Mutating an antibody against a stress-response A/B barrel protein

The target is a stress-response A/B barrel domain-containing protein from Desulfovibrionaceae: MLKHIVWWTLKDEAEGATGAENGRKMLEMLRGLEGRIPSLRSIDVSMEFLGSTTEPCQIILLSTHDDAEGLKAYAEHPEHMKCVEFIKKIVASRKAIDFIV

The starting binder is an antibody Fv: VH: DVQLQESGPSLVKPSQTLSLTCSVTGDSVTSNAWSWIRKFPGNRLEYMGYVTRRGDTGYNPSLKSRISITRDTSKNQYYLDLNSVTTEDTATYYCANNNSGYWGQGTLVTVSA VL: DIVLTQSPATLSVTPGNSVSLSCRASQSVLKALHWYQQKSHESPRLLIKYVSKRLSGIPSRFSGSGSGTDFTLSINSVETEDFGMYFCQQVVQQPFTFGGGTKLEIK

Modelled complex:
Amino acid sequence: MLKHIVWWTLKDEAEGATGAENGRKMLEMLRGLEGRIPSLRSIDVSMEFLGSTTEPCQIILLSTHDDAEGLKAYAEHPEHMKCVEFIKKIVASRKAIDFIV
Amino acid sequence: DVQLQESGPSLVKPSQTLSLTCSVTGDSVTSNAWSWIRKFPGNRLEYMGYVTRRGDTGYNPSLKSRISITRDTSKNQYYLDLNSVTTEDTATYYCANNNSGYWGQGTLVTVSA
Amino acid sequence: DIVLTQSPATLSVTPGNSVSLSCRASQSVLKALHWYQQKSHESPRLLIKYVSKRLSGIPSRFSGSGSGTDFTLSINSVETEDFGMYFCQQVVQQPFTFGGGTKLEIK
Repeated sequence: MLKHIVWWTLKDEAEGATGAENGRKMLEMLRGLEGRIPSLRSIDVSMEFLGSTTEPCQIILLSTHDDAEGLKAYAEHPEHMKCVEFIKKIVASRKAIDFIV
Repeated sequence: DVQLQESGPSLVKPSQTLSLTCSVTGDSVTSNAWSWIRKFPGNRLEYMGYVTRRGDTGYNPSLKSRISITRDTSKNQYYLDLNSVTTEDTATYYCANNNSGYWGQGTLVTVSA
Repeated sequence: DIVLTQSPATLSVTPGNSVSLSCRASQSVLKALHWYQQKSHESPRLLIKYVSKRLSGIPSRFSGSGSGTDFTLSINSVETEDFGMYFCQQVVQQPFTFGGGTKLEIK
């Protein structure tokens, strides 16, 4: 099983909205992918961070897939690409880790 | 191992509601997304809908006004309700995980007066 | 809905020969296409996911190819255990539609 972790920081303002407003919209869009993309076994998205957090992060995603081909199918899926088009407009930074368990 | 088992009536009268249960073992019903698929006489398969880990549903538009998929986490089961059935709903019904790697054995439901 | 058309509807083959089964989509499904086998009185069995990835335990005589709208399941040196129905399924958008199936008969 493959785990995909992505965390972002957001622009202070973009698309006529604050980073907080854009982050909430992004969170709702990403959570809505579950069930619509079969290769996406699970997806968890949060904007709620504990004070112990050391990385600059405003929104984090954890998804699971069967394997690398499943991750690729998720990444290329039209429903995911709709999210990517919005995320590109509002994101300041992005980091990702992909690992096998 | 994950195992799925359908149960419910084999005969339903027209205009009634078809109600089926899928019992899940080897996994929690809240740890995956689950679906219902049916096979008509003549070997046509139809994807009916799904329920997610969070309880959200999505339905085939051809069934949207008649279909409901629910679950009971305490029994580790999920359910299909299909309202207002006709003889055209006669099919073998399968429960499956949403990535379709695990299928139940199937249950034939005949809709007849 | 995305319509998947499988051909031929029935394919008769002598064991040891090779066959190809076709699945054609009404619009691009990228590589989001799965192949299933269903034998009499059994549930469908996932053979190949994402066009070409065989599941664990599936014999290497099964292979898949294609992208976009045209897909092929190939079976090299068909064995008597391979007879049954074969279905393709698109998993690019809901509802995840299936093809009408190809019946493989052993001659």

The site spans a target loop around Glu34 to Leu40, the following strand from Arg41 to Asp44, and a partly helical stretch from Asp66 to Glu79. It is rich in acidic residues and includes two prolines, Pro38 and Pro78. Antibody residues are marked HC for the heavy chain or LC for the light chain, and unmarked residues belong to the target. Numbering is sequential along each chain.

All structures and binding effects described here come from prediction, not measurement. Each mutant is compared with the parent sequence, meaning the best design up to that point.

What happens when HC Asn98 is changed to Phe? Predicted affinity is lower, so Asn stays. Its amide, in CDR-H3, hydrogen bonds to the backbone of Gly35. A phenyl ring cannot make that bond and needs more room, though either explanation is an inference, because the mutant cannot be placed reliably on the target.

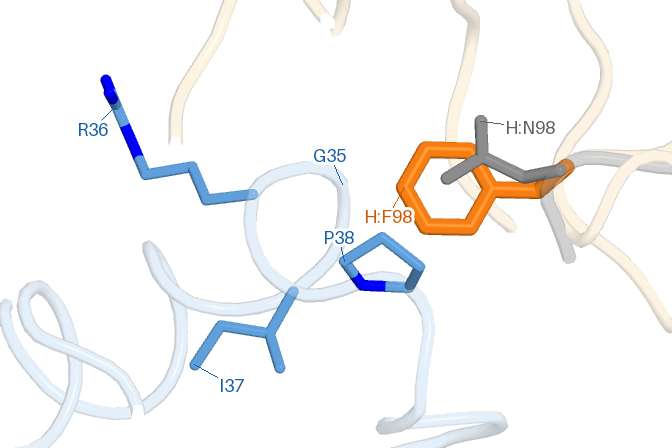
HC Asn98 to Phe beside Gly35, Arg36, Ile37 and Pro38, with the old side chain gray, the new one orange and target residues blue. Here and below, any dashes link polar atoms that lie close in one sampled model; the description keeps to bonds found in a majority of the models.

What does LC Leu55 to Val do? It is predicted to strengthen binding and enters the parent sequence. Neither side chain at this CDR-L2 position keeps contact with the target. Elsewhere, HC Asn99 gains a hydrogen bond to Asp66, while LC Gln94 loses one to the Gly35 backbone. The effect may be indirect, and this exchange does not clearly explain it.

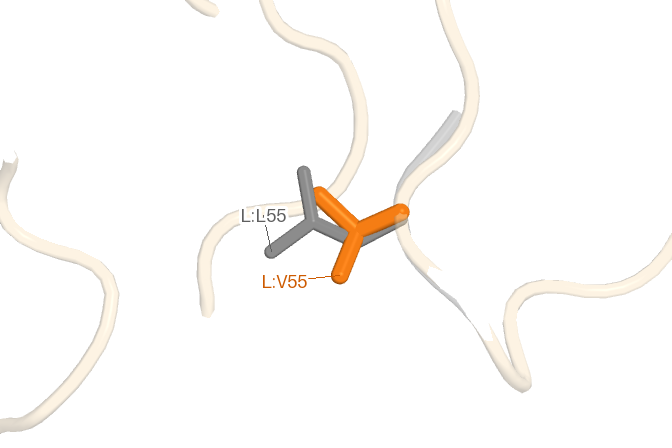
LC Leu55 to Val, with no target residue close enough to draw.

How does LC Ala32 to Asn fare? Predicted affinity is higher, and the mutation is kept. Ala makes no lasting contact from CDR-L1, whereas the longer Asn just reaches Ala73 and His77. It may fill a little space at the interface.

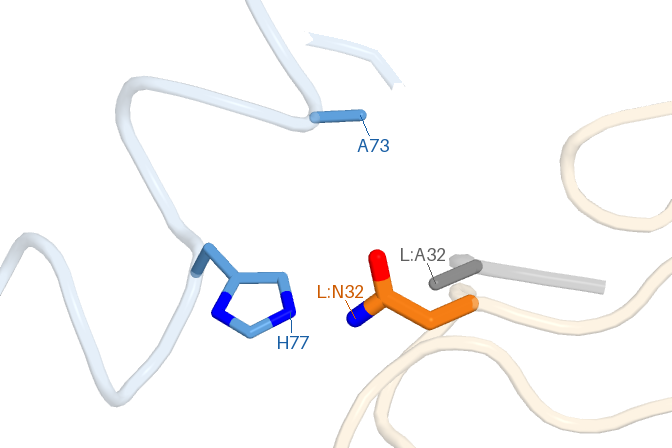
LC Ala32 to Asn near Ala73 and His77.

What about LC Val92 to Ala? This mutation is predicted to be helpful and is carried forward. Val, in CDR-L3, rests against Pro78 and hydrogen bonds through its backbone to His77, while Ala only grazes His77, Pro78 and Glu79. Also lost are the bond from HC Asn99 to Asp66, the salt bridge from LC Lys49 to Asp67 and the contact of LC Tyr50 with Ser39. These losses do not explain the gain, although a smaller residue may ease crowding.

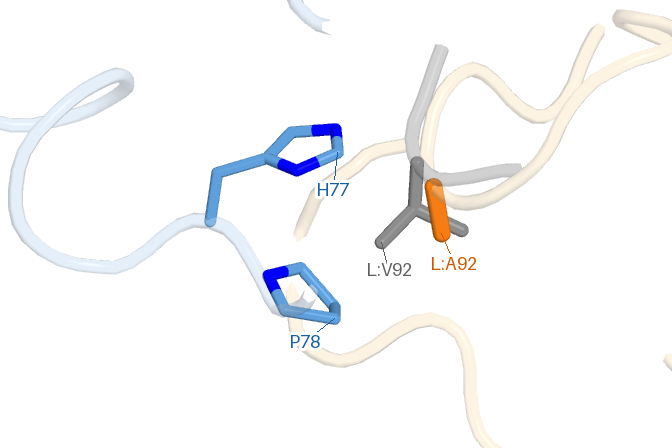
LC Val92 to Ala beside His77 and Pro78.

What follows from HC Asp56 to Arg? Predicted affinity is about the same, and the parent sequence stands. Asp has no steady partner, and Arg merely brushes Arg31, which shares its charge. HC Arg53 also loses a backbone hydrogen bond to Glu34. Although the site is acidic, the new positive charge finds no carboxylate.

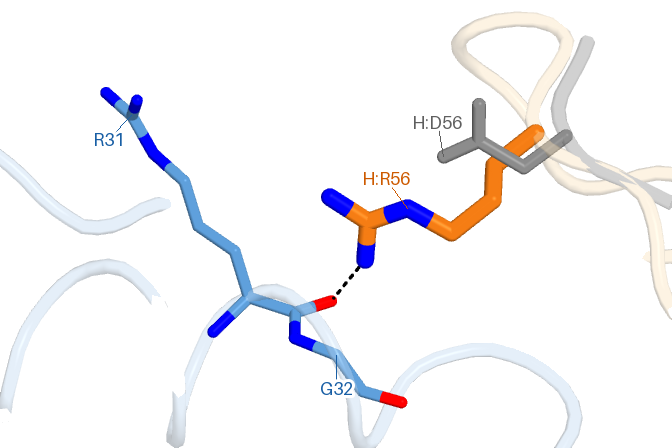
HC Asp56 to Arg near Arg31 and Gly32.

What if HC Tyr50 to Lys is combined with LC Leu30 to Arg? Predicted affinity is far lower, and both are dropped. In the parent sequence, HC Tyr50 lies against Gly35 and LC Leu30 against Pro78. The mutant yields no trustworthy bound structure. Flexible, charged side chains may be poor substitutes on these uncharged surfaces, but neither mutation can be blamed individually.

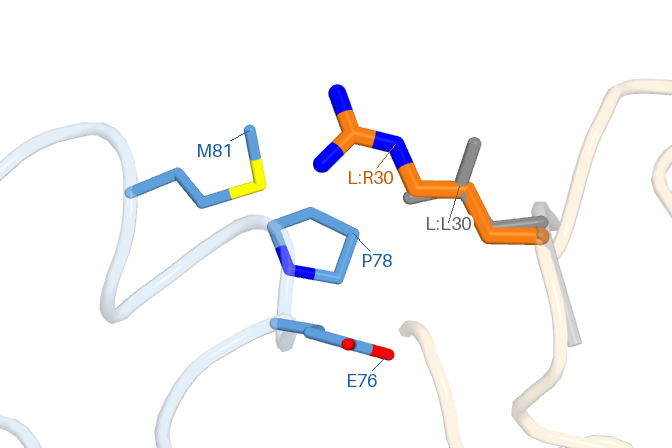
LC Leu30 to Arg with Glu76, Pro78 and Met81.

How do HC Arg53 to Tyr and LC Gln94 to Met perform together? They are predicted to weaken binding and are not kept. HC Arg53 forms salt bridges with Glu34 and Asp44 and a hydrogen bond to the Ile43 backbone. Tyr gives these up, though it still lies against Glu34 and Ser42 and hydrogen bonds to Asp44. LC Gln94, which in the current parent sequence bonds to the Gly35 backbone and touches Arg36, becomes a Met without a steady partner.

New links from HC Asp27 to Arg41 and from HC Asn99 to Asp66 apparently do not compensate. Lost charge pairing is a plausible cause, but the two mutations are not tested separately.

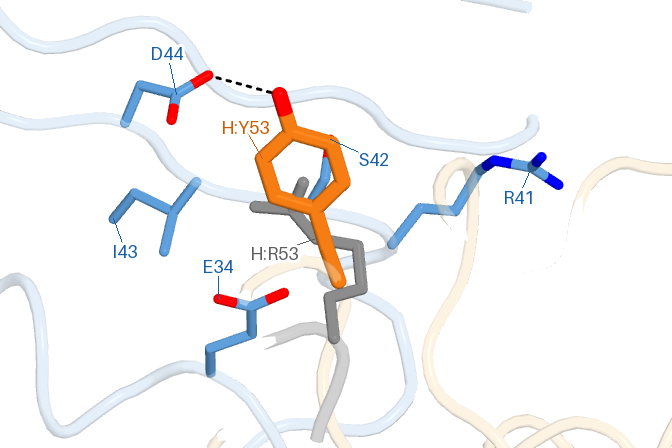
HC Arg53 to Tyr with Glu34 and the strand from Arg41 to Asp44.

What comes of pairing HC Thr52 to Val with LC Ala92 to Phe? The pair is predicted to be very harmful and is discarded. HC Thr52 sits against Glu34, and LC Ala92 skims His77 to Glu79, but the mutant's binding geometry is too uncertain to describe. Val removes a hydroxyl and Phe adds considerable bulk near Pro78, and either could be responsible.

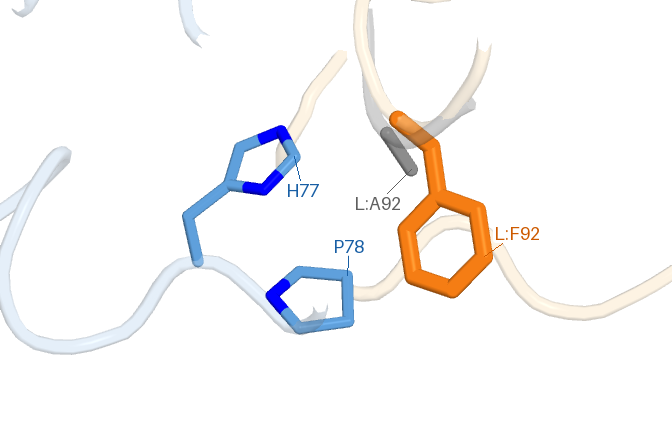
LC Ala92 to Phe beside His77 and Pro78.

What does HC Ser100 to Thr do? It is predicted to be harmless but brings no gain, so Ser remains. Neither residue holds a contact with the target, which suggests that the added methyl group in CDR-H3 has nothing to engage.

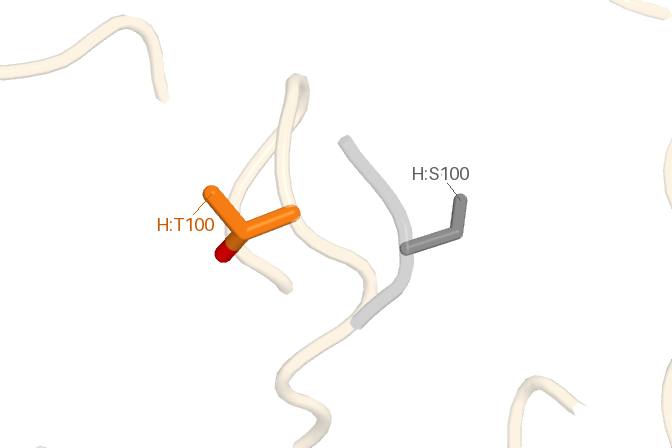
HC Ser100 to Thr, with no target residue within drawing range.

How does HC Val29 to Ile fare? Predicted affinity hardly moves, and Val is retained. This CDR-H1 position has no steady target contact before or after, and its side chain stays branched and hydrophobic.

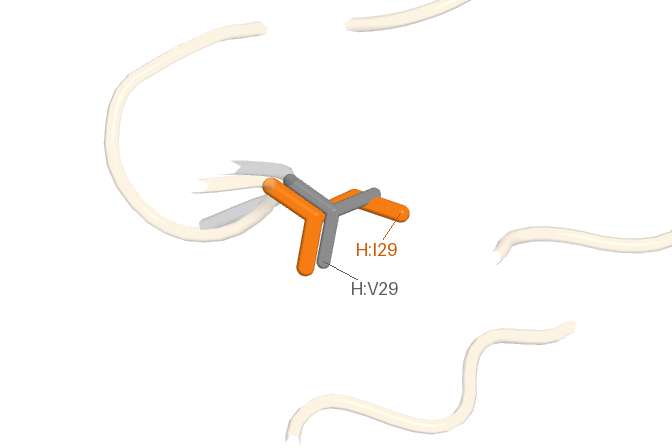
HC Val29 to Ile, with no target residue near enough to show.

What about LC Lys49 to Asn? Predicted binding is essentially unchanged, and the mutation is not adopted. This framework Lys pairs with Asp66 and Asp67 in the starting design, but by now it only grazes Glu69. Asn loses that touch, which seems to be worth little.

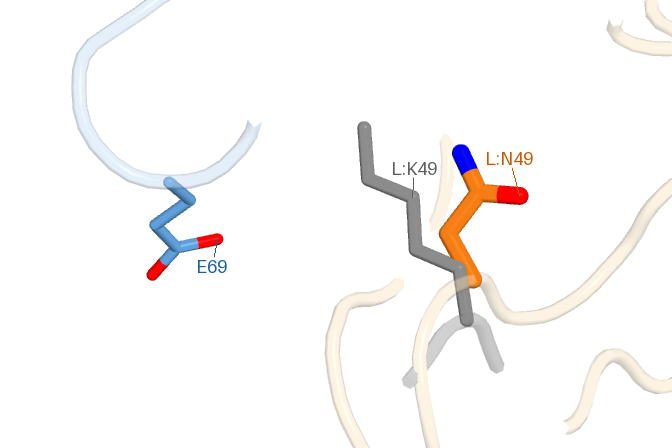
LC Lys49 to Asn near Glu69.

What happens with HC Thr52 to Ser? The mutation is predicted to be neutral, leaving the parent sequence as it is. Both residues sit against Glu34, so the methyl group of Thr appears dispensable.

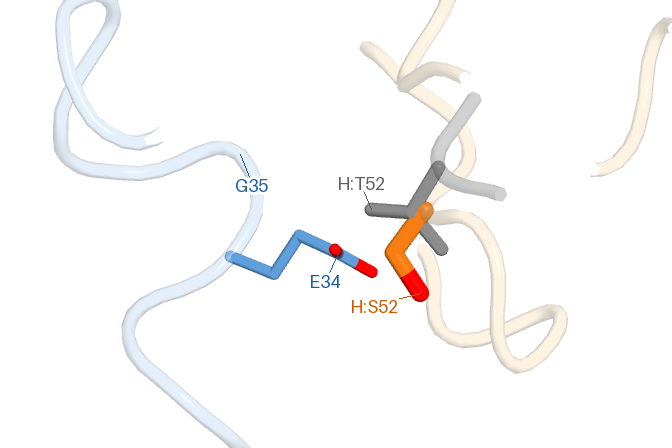
HC Thr52 to Ser beside Glu34 and Gly35.

What follows from LC Ala92 to Lys? Predicted affinity is much lower, and Ala stays. Lys presses against Pro78, where Ala touches it and its neighbors only lightly, so closer contact is not itself a benefit. Since Ala also outperforms Val and the Phe-containing mutant fares badly, limited room is a reasonable inference.

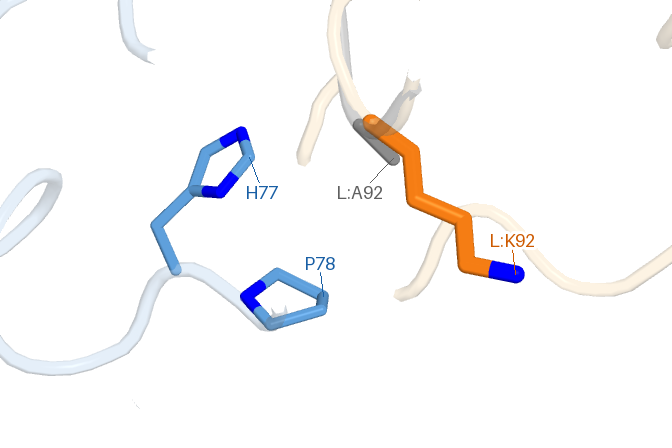
LC Ala92 to Lys beside His77 and Pro78.

How does HC Thr52 to Tyr turn out? It is predicted to weaken binding and is set aside. Tyr keeps the Glu34 contact, adds Gly35 and hydrogen bonds to the backbone of Leu40, Arg41 and Ser42, while HC Asp27 and HC Asn32 pick up Arg41. However, neighboring HC Arg53 loses its salt bridge, backbone hydrogen bond and packing with Glu34. The large ring may therefore disrupt interactions more valuable than those it adds.

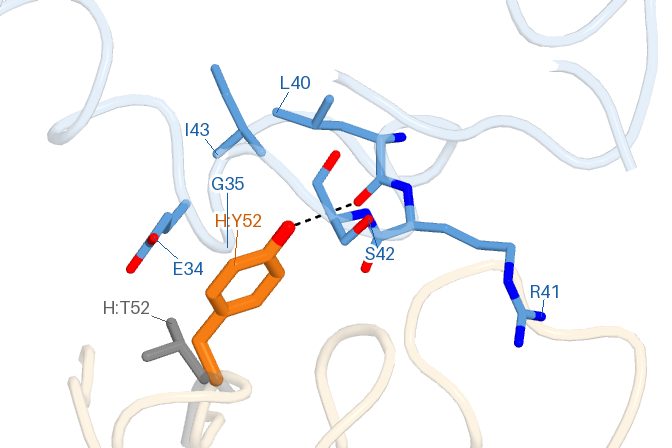
HC Thr52 to Tyr with Glu34, Gly35 and Leu40 to Ile43.

What does LC Lys53 to His do? Predicted affinity stays level, so Lys is retained. Both lie against Glu69, and His adds a hydrogen bond to it, while HC Arg54 gains one to the Ile43 backbone. The new bonds may simply offset the reduced positive charge near an acidic surface.

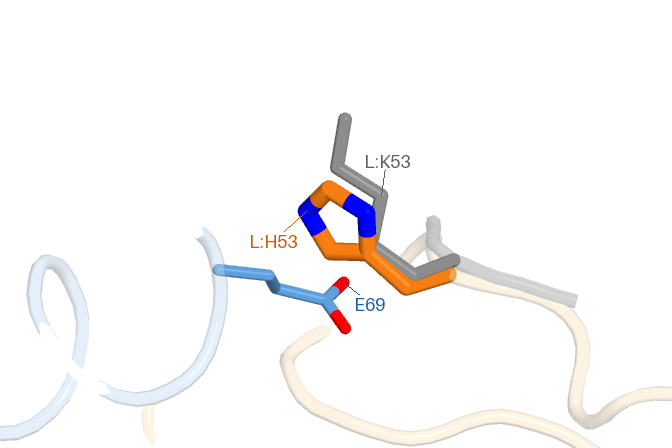
LC Lys53 to His beside Glu69.

What if LC Tyr50 to Arg is combined with LC Phe96 to Trp? Together they are predicted to strengthen binding, and both are kept. LC Arg50 preserves the contact Tyr makes with Ala73 and adds a salt bridge to Glu76. LC Trp96 covers Arg36 and Pro38 as Phe does, with a broader ring. Meanwhile HC Tyr50 gains contact with Arg36, and HC Arg54 gains a salt bridge to Glu34 and a hydrogen bond to the Ile43 backbone. Charge pairing and fuller packing may both contribute, but their shares are unknown.

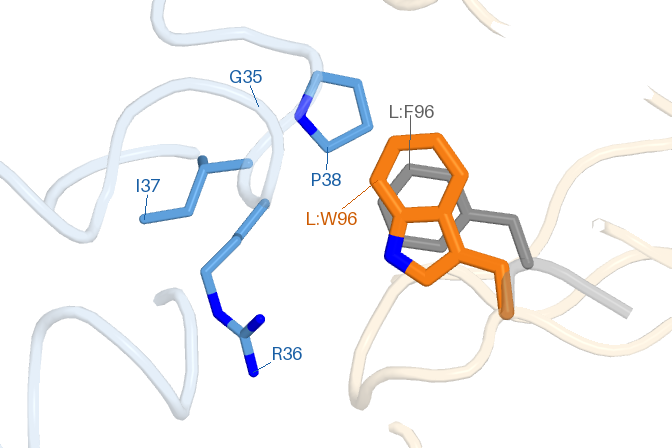
LC Phe96 to Trp with Gly35, Arg36, Ile37 and Pro38.

Which design is best overall? It carries LC Leu55 to Val, LC Ala32 to Asn, LC Val92 to Ala, LC Tyr50 to Arg and LC Phe96 to Trp, with the heavy chain unchanged. Its predicted affinity is far higher than that of the starting design, and its interface is modelled with confidence.

Its sequence is: VH: DVQLQESGPSLVKPSQTLSLTCSVTGDSVTSNAWSWIRKFPGNRLEYMGYVTRRGDTGYNPSLKSRISITRDTSKNQYYLDLNSVTTEDTATYYCANNNSGYWGQGTLVTVSA VL: DIVLTQSPATLSVTPGNSVSLSCRASQSVLKNLHWYQQKSHESPRLLIKRVSKRVSGIPSRFSGSGSGTDFTLSINSVETEDFGMYFCQQVAQQPWTFGGGTKLEIK

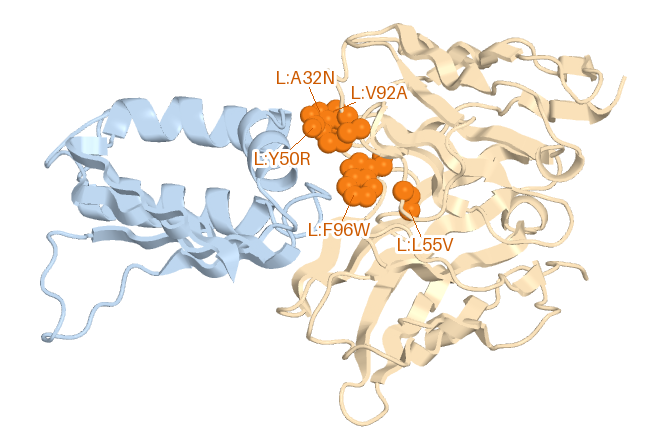
The whole final complex, with the target pale blue, the binder pale orange and side chains that differ from the start as orange spheres.

What does this target want from a binder? The predictions favor positive side chains placed where they reach its carboxylates: HC Arg53 at Glu34 and Asp44, HC Arg54 at Glu34, and LC Arg50 at Glu76. LC Lys53 pairs with Asp67 and Glu69 in the final model, though His does about as well when tried. Along Gly35 to Pro38, the favored design packs with aromatic HC Tyr50 and LC Trp96 and with LC Val91, while the small amides of HC Asn98 and HC Asn99 bond to the backbone of Gly35 and Leu40. Near His77 and Pro78, it uses hydrophobic LC Leu30, modestly sized LC Asn32 and small LC Ala92. LC Val55 is favored without direct contact.

The predictions argue against large side chains at HC position 52, HC position 98 and LC position 92. Less conclusively, since the evidence comes from paired mutations, they discourage replacing HC Arg53 or LC Gln94, or putting charges in place of HC Tyr50 and LC Leu30. Added charge without a partner, or added contacts that displace an existing salt bridge, bring no predicted gain.